The target was methylated-DNA--[protein]-cysteine S-methyltransferase from Lactococcus.

Target sequence: MKKVLYKNYFETPLGQMVSITDLERLYLLEFIERKNLGKELEKLKALFKMEQNELSTRVEKEVGEYFRGERKRFDLPLVLEGTEFQKKIWLEVEQTPFGQTRSYKEIAQKIGNPRASIAVGAANAANRYAIIIPCHRLKKSTGKLAGYAAGIWRKEWLLNFEEEVENDS

Starting minibinder sequence: SDEDARRLRKLMRAFMAMDKPSVEELEKLIAEAEAILARTDDSDPDQKKAVEHLLRMLREALAKRRREDAQ

Structure prediction before any mutation:
């Protein structure tokens, strides 16, 4: 029997986002234009209801605070489904501070596998939590942007936005 | 331009920080965003998309405020 999850759409300055929750945990937060969003939703193996709850309302509120520059970290109960290696990567990426960037190589080194830059990139592409797990804060060692599932223009926008928030004094 | 991109981001932050903006405040923000859009030609499609998203949000907020004011 498929579990029941709640699907909610809300607007951001970068376009509409969708959140998928149960009553206790967040399963997905993405821009609706994310590459392969339909496949990611299918992987949840759930029946979706269009219904808000306390958690989905909190997700929308916290994302709004982020875009106002008022929130730099999230404290939302995520479902992390993946290999132990992927989870290490996502937890380390989550530590990348607002307004800063790290390279894929730096993440690989920090998790104790310095040869794993490509695997870090793959785990970053599998991230289901736009903004909250800040894969937009990862760059190549050259400083160039590698890609972003929701479009590289959003990644560039988020990085410039975060830098500007940090520089506003 | 980079300057217009910065203006767009600052305009977005200003809107998101407002608590229950008036019709007049929303109309001013829309005019500023429309000016940016007018300067954003085919050479910068990513900025065009970003300013169009902000305008959609502003216009929805304006429509909501006008309905509330009419009640």
């Amino acid at each position: 029997m498929k579990k029941v999850l709640y699907k909610n759409y809300f607007e951001t300055p970068l376009g509409q986002m969708v959140s998928i929750t149960d009553l206790e945990r967040l399963y997905l937060l993405e821009f609706i234009e994310r590459k392969n969003l339909g496949k990611e939703l299918e992987k949840l193996k759930a029946l979706f209801k269009m219904e808000q709850n306390e958690l989905s309302t909190r997700v929308e509120k916290e994302v709004g605070e982020y875009f106002r520059g008022e929130r730099k970290r999230f404290d939302l109960p995520l479902v992390l489904e993946g290999t132990e290696f992927q989870k290490k990567i996502w937890l380390e990426v989550e530590q990348t501070p607002f307004g800063q960037t790290r390279s894929y190589k730096e993440i690989a080194q920090k998790i104790g596998n310095p040869r794993a830059s490509i695997a870090v990139g793959a785990a970053n592409a599998a991230n289901r939590y736009a903004i909250i797990i800040p894969c937009h804060r990862l760059k190549k060692s050259t400083g160039k942007l590698a890609g972003y599932a929701a479009g590289i223009w959003r990644k560039e926008w988020l990085l410039n936005f975060e830098e500007e928030v940090e520089n506003d004094s | 331009s980079d300057e217009d991109a910065r203006r767009l981001r600052k305009l977005m932050r200003a809107f998101m920080a407002m608590d229950k903006p008036s019709v007049e405040e929303l109309e001013k923000l829309i005019a500023e965003a429309e000016a940016i859009l007018a300067r954003t030609d085919d050479s910068d499609p990513d900025q065009k998309k970003a300013v169009e998203h902000l305008l959609r949000m502003l216009r929805e907020a304006l429509a909501k405020r006008r309905r509330e004011d009419a009640q």

Every structure and outcome here was computed, and none was checked by experiment.

Relative to the starting design, changing methionine 57 to leucine gave an equivalent predicted binder. On the binder's third helix, methionine had rested against the target's Thr12 and Pro13, whereas leucine met Glu11 instead. The binder's His53 gained hydrogen bonds to the target backbone, but with no net benefit, so the starting design remained the running best.

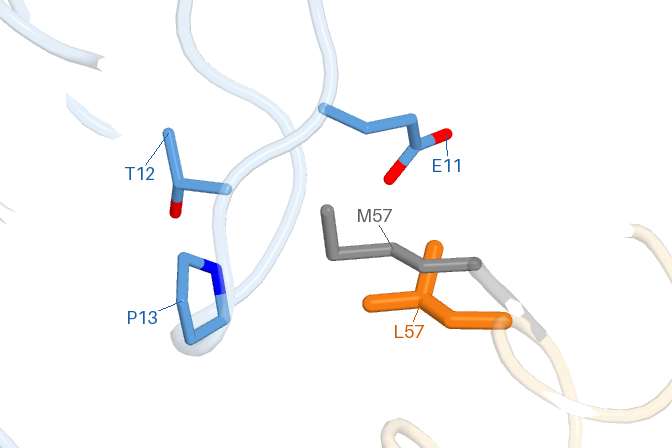
Methionine 57 to leucine, with the old side chain in gray, the new one in orange, and target Glu11, Thr12 and Pro13 in blue. Here and below, any dashes link polar atoms that lie close in one sampled model; the text counts only contacts that most of the models share.

The predicted affinity conferred by alanine 17 to glycine roughly equalled that of the running best. This first-helix alanine had no steady contact, and glycine only grazed the target's Arg68. Alanine stayed.

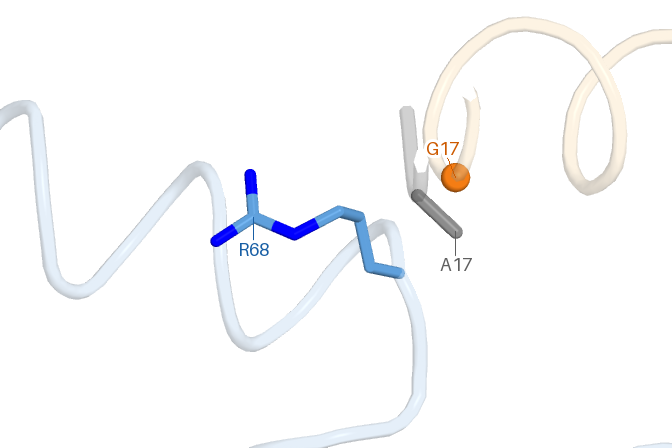
Alanine 17 to glycine, beside target Arg68.

With methionine 57 to tyrosine, predicted binding went sharply up. Tyrosine kept the contacts with target Thr12 and Pro13 and also reached Glu11, suggesting that a flat ring covered this stretch better than methionine or leucine. The binder's His53 also gained hydrogen bonds to target Glu33 and Arg154. This variant became the running best.

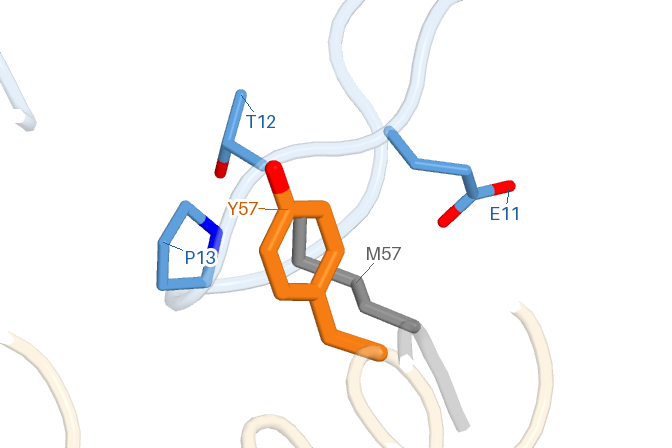
Methionine 57 to tyrosine, with target Glu11, Thr12 and Pro13.

When arginine 9 to lysine was assessed, the binder was predicted to underperform the running best by a wide margin. From the first helix, arginine had lain against target Trp157, Asn160, Phe161 and Glu164, forming a salt bridge with the glutamate. Lysine held only Trp157 and Asn160, so positive charge alone was apparently not enough.

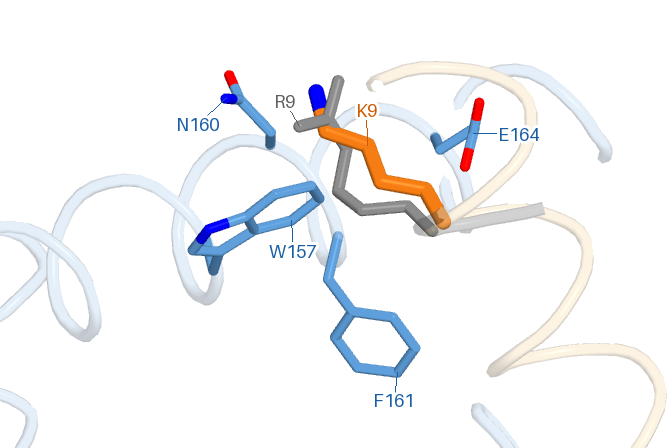
Arginine 9 to lysine, with target Trp157, Asn160, Phe161 and Glu164.

For the variant combining methionine 12 to tryptophan and histidine 53 to arginine, predicted affinity decreased greatly. Methionine had touched target Pro13, Trp157 and Phe161, while histidine had hydrogen-bonded to Glu33 and Arg154. The variant could not be placed reliably on the target. Crowding by the larger side chains was plausible, but neither edit could be singled out.

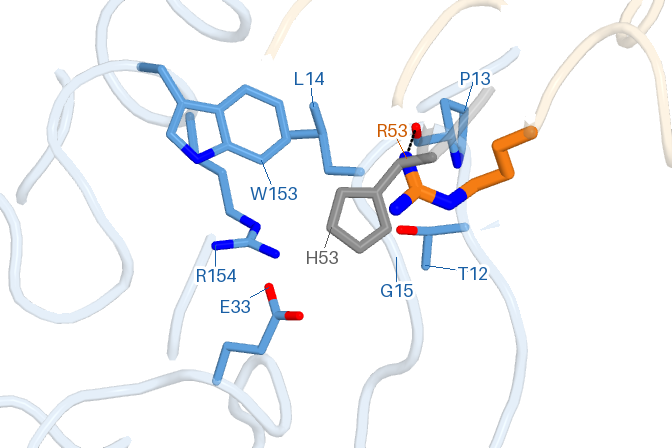
Histidine 53 to arginine, with target Leu14, Gly15, Glu33, Trp153 and Arg154.

The computed verdict on arginine 9 to lysine with methionine 12 to tyrosine was that binding worsened severely. Again, no dependable bound arrangement emerged. The lysine edit had already been costly alone, so the tyrosine's share remained unknown.

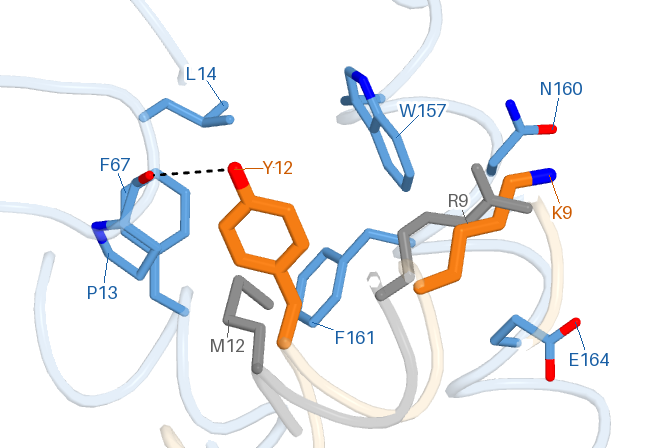
Methionine 12 to tyrosine and arginine 9 to lysine, with target Pro13, Trp157, Phe161 and Glu164.

Relative to the running best, aspartate 46 to asparagine with leucine 54 to glycine made a better predicted binder. On the third helix, asparagine kept aspartate's contact with target Trp153 and added a hydrogen bond to Glu156. A neutral amide can donate such a bond where a carboxylate would be repelled. Glycine, like leucine, only brushed target Pro13, and the binder's Met12 lost touch with target Trp157 and Phe161. Neither edit was tested alone, and both were carried forward.

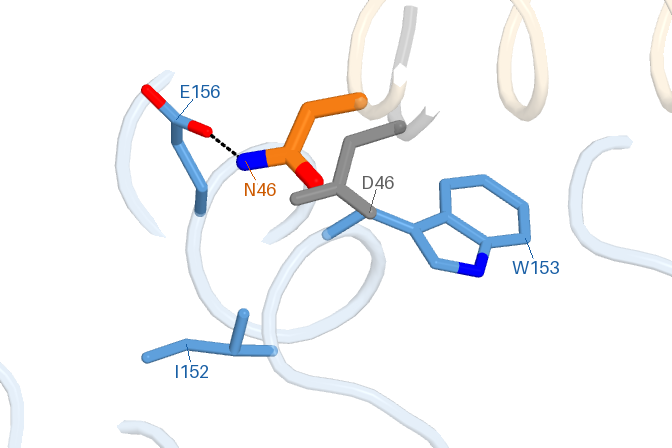
Aspartate 46 to asparagine, with target Ile152, Trp153 and Glu156.

The predicted affinity conferred by arginine 6 to aspartate with arginine 13 to lysine trailed far behind that of the running best. The aspartate put a negative charge near the target's Glu164. The lysine preserved a salt bridge to target Asp168 but gave up arginine's packing against Arg68, Phe161 and Val165. Repulsion, lost packing or both could have been responsible.

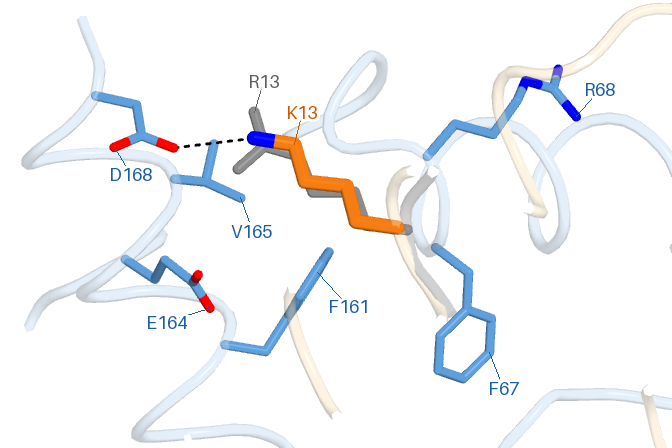
Arginine 13 to lysine, with target Arg68, Phe161, Val165 and Asp168.

With tyrosine 57 to histidine, modelled binding went up. The smaller ring still covered target Glu11, Thr12 and Pro13, and it added a hydrogen bond to the Thr12 backbone, which probably helped. Elsewhere, the binder's Arg13 gained a hydrogen bond to the backbone of target Arg68, and the binder's Ala17 settled against that same residue. This variant became the running best.

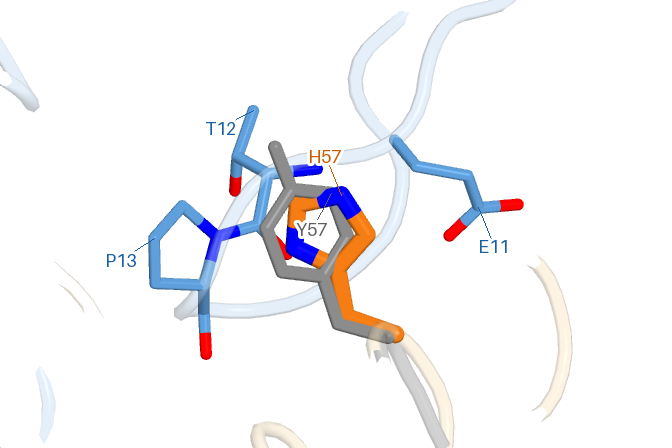
Tyrosine 57 to histidine, with target Glu11, Thr12 and Pro13.

Arginine 9 to lysine was assessed on this new background, and the binder was predicted to fall far short of the running best. This time lysine retained target Phe161 along with Trp157 and Asn160, yet still missed Glu164. That pointed to the glutamate contact and its salt bridge as the important loss.

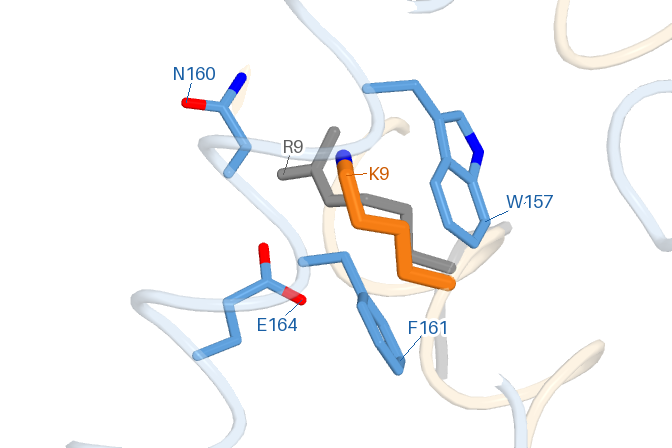
Arginine 9 to lysine, beside target Trp157, Asn160, Phe161 and Glu164.

The alanine 50 to isoleucine variant's predicted affinity decreased steeply. Alanine had sat against target Trp153, and isoleucine reached Trp157 as well. However, the hydrogen bonds from binder Asn46 to target Glu156 and from binder His53 to target Arg154 disappeared. The branched side chain seemed to gain its contact by displacing its neighbours.

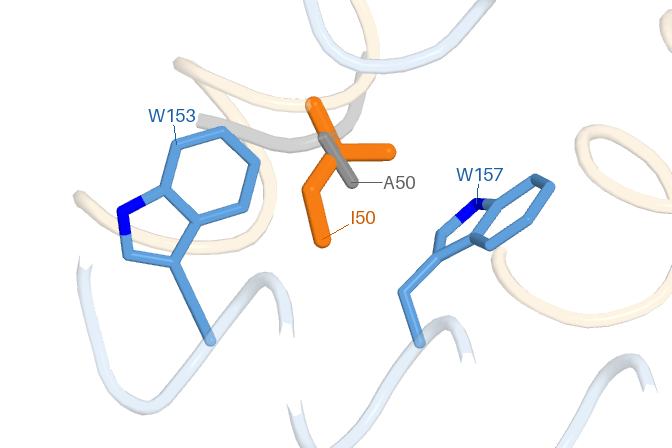
Alanine 50 to isoleucine, with target Trp153 and Trp157.

For arginine 13 to glycine, the computed verdict was much weaker binding. Glycine replaced none of arginine's interactions with the target: the Asp168 salt bridge, the Arg68 backbone hydrogen bond, or the packing along Phe161 and Val165. The binder's Met16 also shifted away from target Phe67 and Arg68, as though the arginine had helped position the first helix.

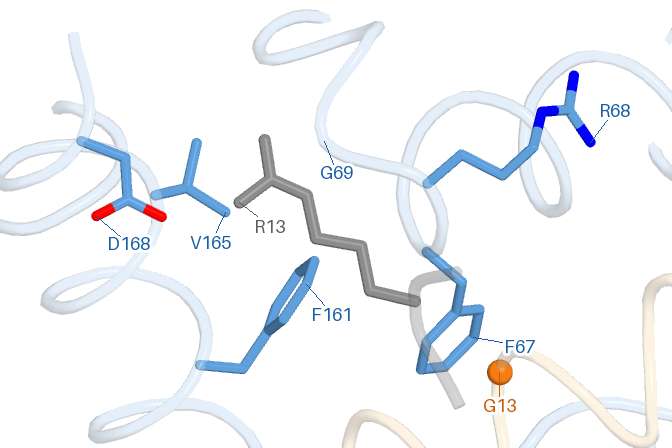
Arginine 13 to glycine, with target Arg68, Phe161, Val165 and Asp168.

Relative to the running best, arginine 9 to asparagine made a far poorer predicted binder. Its placement was too uncertain to read contacts from. As with lysine, the likely problem was the loss of arginine's long reach to target Glu164.

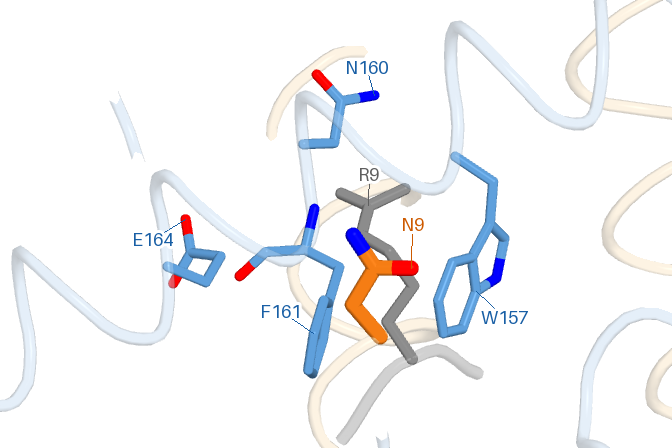
Arginine 9 to asparagine, with target Trp157, Asn160, Phe161 and Glu164.

The expected affinity conferred by asparagine 46 to leucine trailed that of the running best. Leucine kept target Trp153 and added Ile152, but could not hydrogen-bond to Glu156. Here a polar partner appeared to be worth more than extra hydrophobic contact.

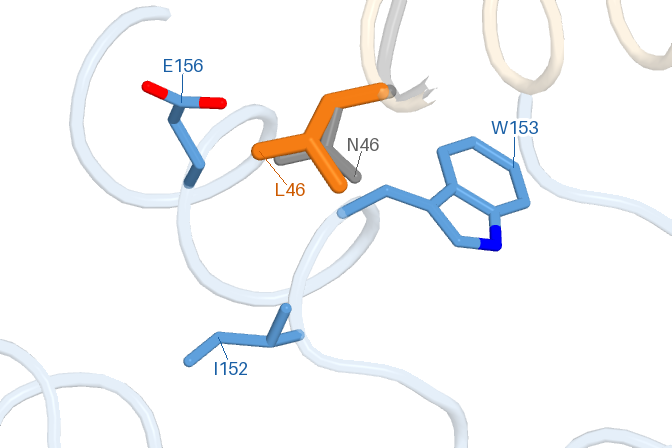
Asparagine 46 to leucine, with target Ile152, Trp153 and Glu156.

With glycine 54 to histidine, predicted binding went sharply down. Where glycine had hardly met the target, histidine pressed against Trp153 and Trp157 and hydrogen-bonded to the latter. Meanwhile, binder Arg13 lost its salt bridge to target Asp168, and binder Arg9 lost its packing against target Glu164. The new contacts may have shifted the binder at the expense of more valuable ones.

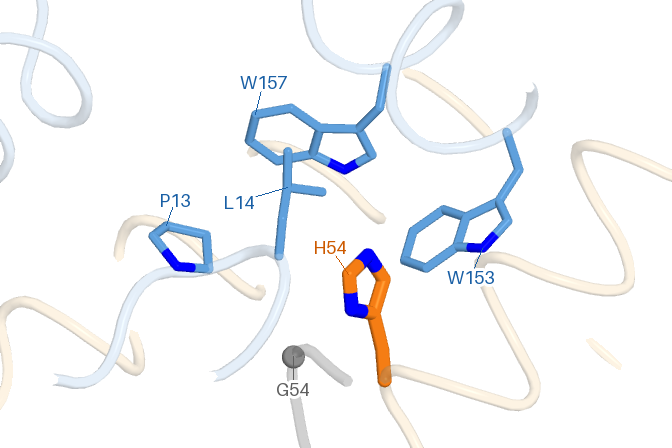
Glycine 54 to histidine, with target Pro13, Leu14, Trp153 and Trp157.

When lysine 49 to asparagine was assessed, the binder was predicted to perform like the running best. Both side chains leaned on target Trp153, suggesting that lysine's charge and length mattered little in this background. Lysine stayed.

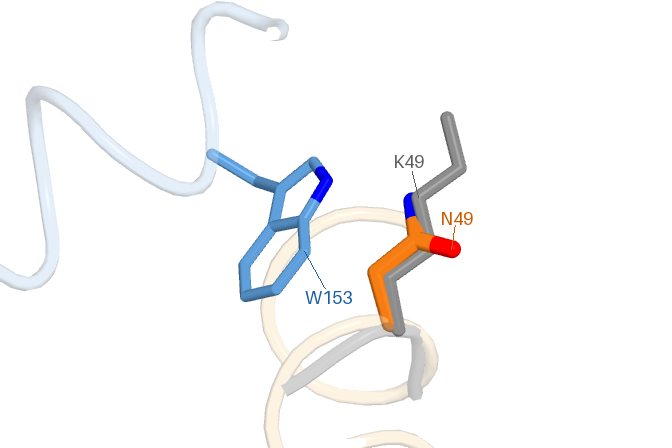
Lysine 49 to asparagine, beside target Trp153.

The alanine 17 to leucine variant's modelled affinity decreased. Both residues lay against target Arg68, so the contacts did not explain the loss.

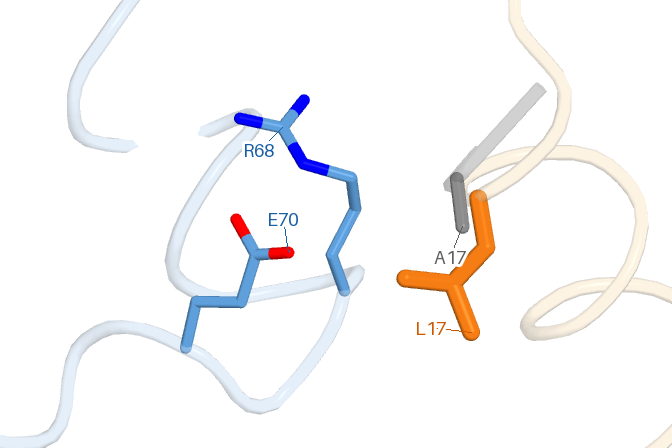
Alanine 17 to leucine, with target Arg68 and Glu70.

For methionine 16 to glutamine, the computed verdict was that binding worsened. Glutamine kept target Pro13 and Phe67 but lost Arg68, and the binder's His57 lost its hydrogen bond to the target's Thr12 backbone. A polar amide probably suited this largely nonpolar patch less well than methionine.

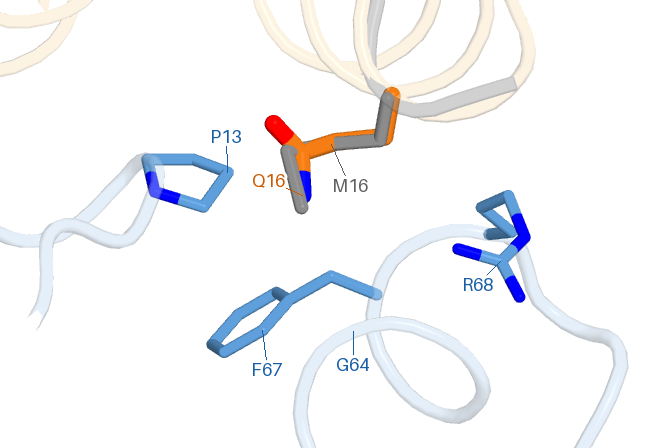
Methionine 16 to glutamine, with target Pro13, Gly64, Phe67 and Arg68.

The best design overall carried aspartate 46 to asparagine, leucine 54 to glycine and methionine 57 to histidine, the last by way of tyrosine. It was predicted to bind far better than the starting design, with a confidently modelled interface.

Final sequence: SDEDARRLRKLMRAFMAMDKPSVEELEKLIAEAEAILARTDDSDPNQKKAVEHGLRHLREALAKRRREDAQ

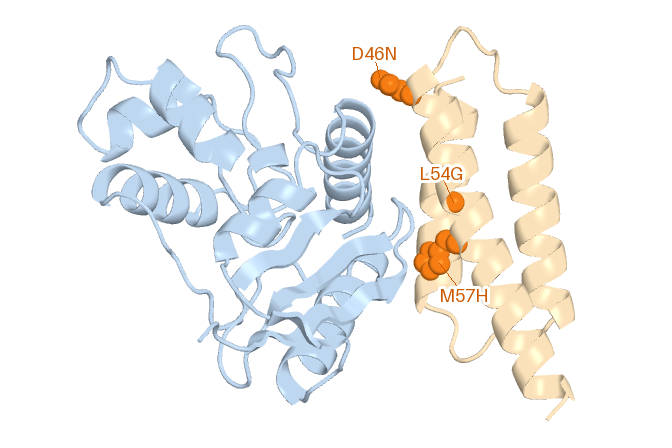
The whole final complex, with the target in pale blue, the binder in pale orange, and side chains that differ from the start as orange spheres.

Taken together, the predictions favored a binder that engaged this target through its first and third helices. On the first, they favored arginine at positions 9 and 13, long enough to lie along the target around Phe161 while pairing with Glu164 and Asp168, respectively. They also preferred methionine to glutamine at binder position 16, and a small residue at 17. Aromatic replacements for binder Met12 fared badly, though they were only tried alongside other edits.

On the third helix, the predictions favored a hydrogen-bond donor at position 46 for target Glu156, a small alanine at 50 against target Trp153, and a ring at 57, preferably histidine, across target Glu11 to Pro13. Binder His53 supplied hydrogen bonds to target Glu33 and Arg154, although it was never edited alone, and binder position 49 tolerated asparagine. The predictions argued against shortening either key arginine, putting leucine at 17 or 46, or pushing bulk from 50 or 54 into the target's Trp153 and Trp157, where added contact came with lost polar interactions elsewhere.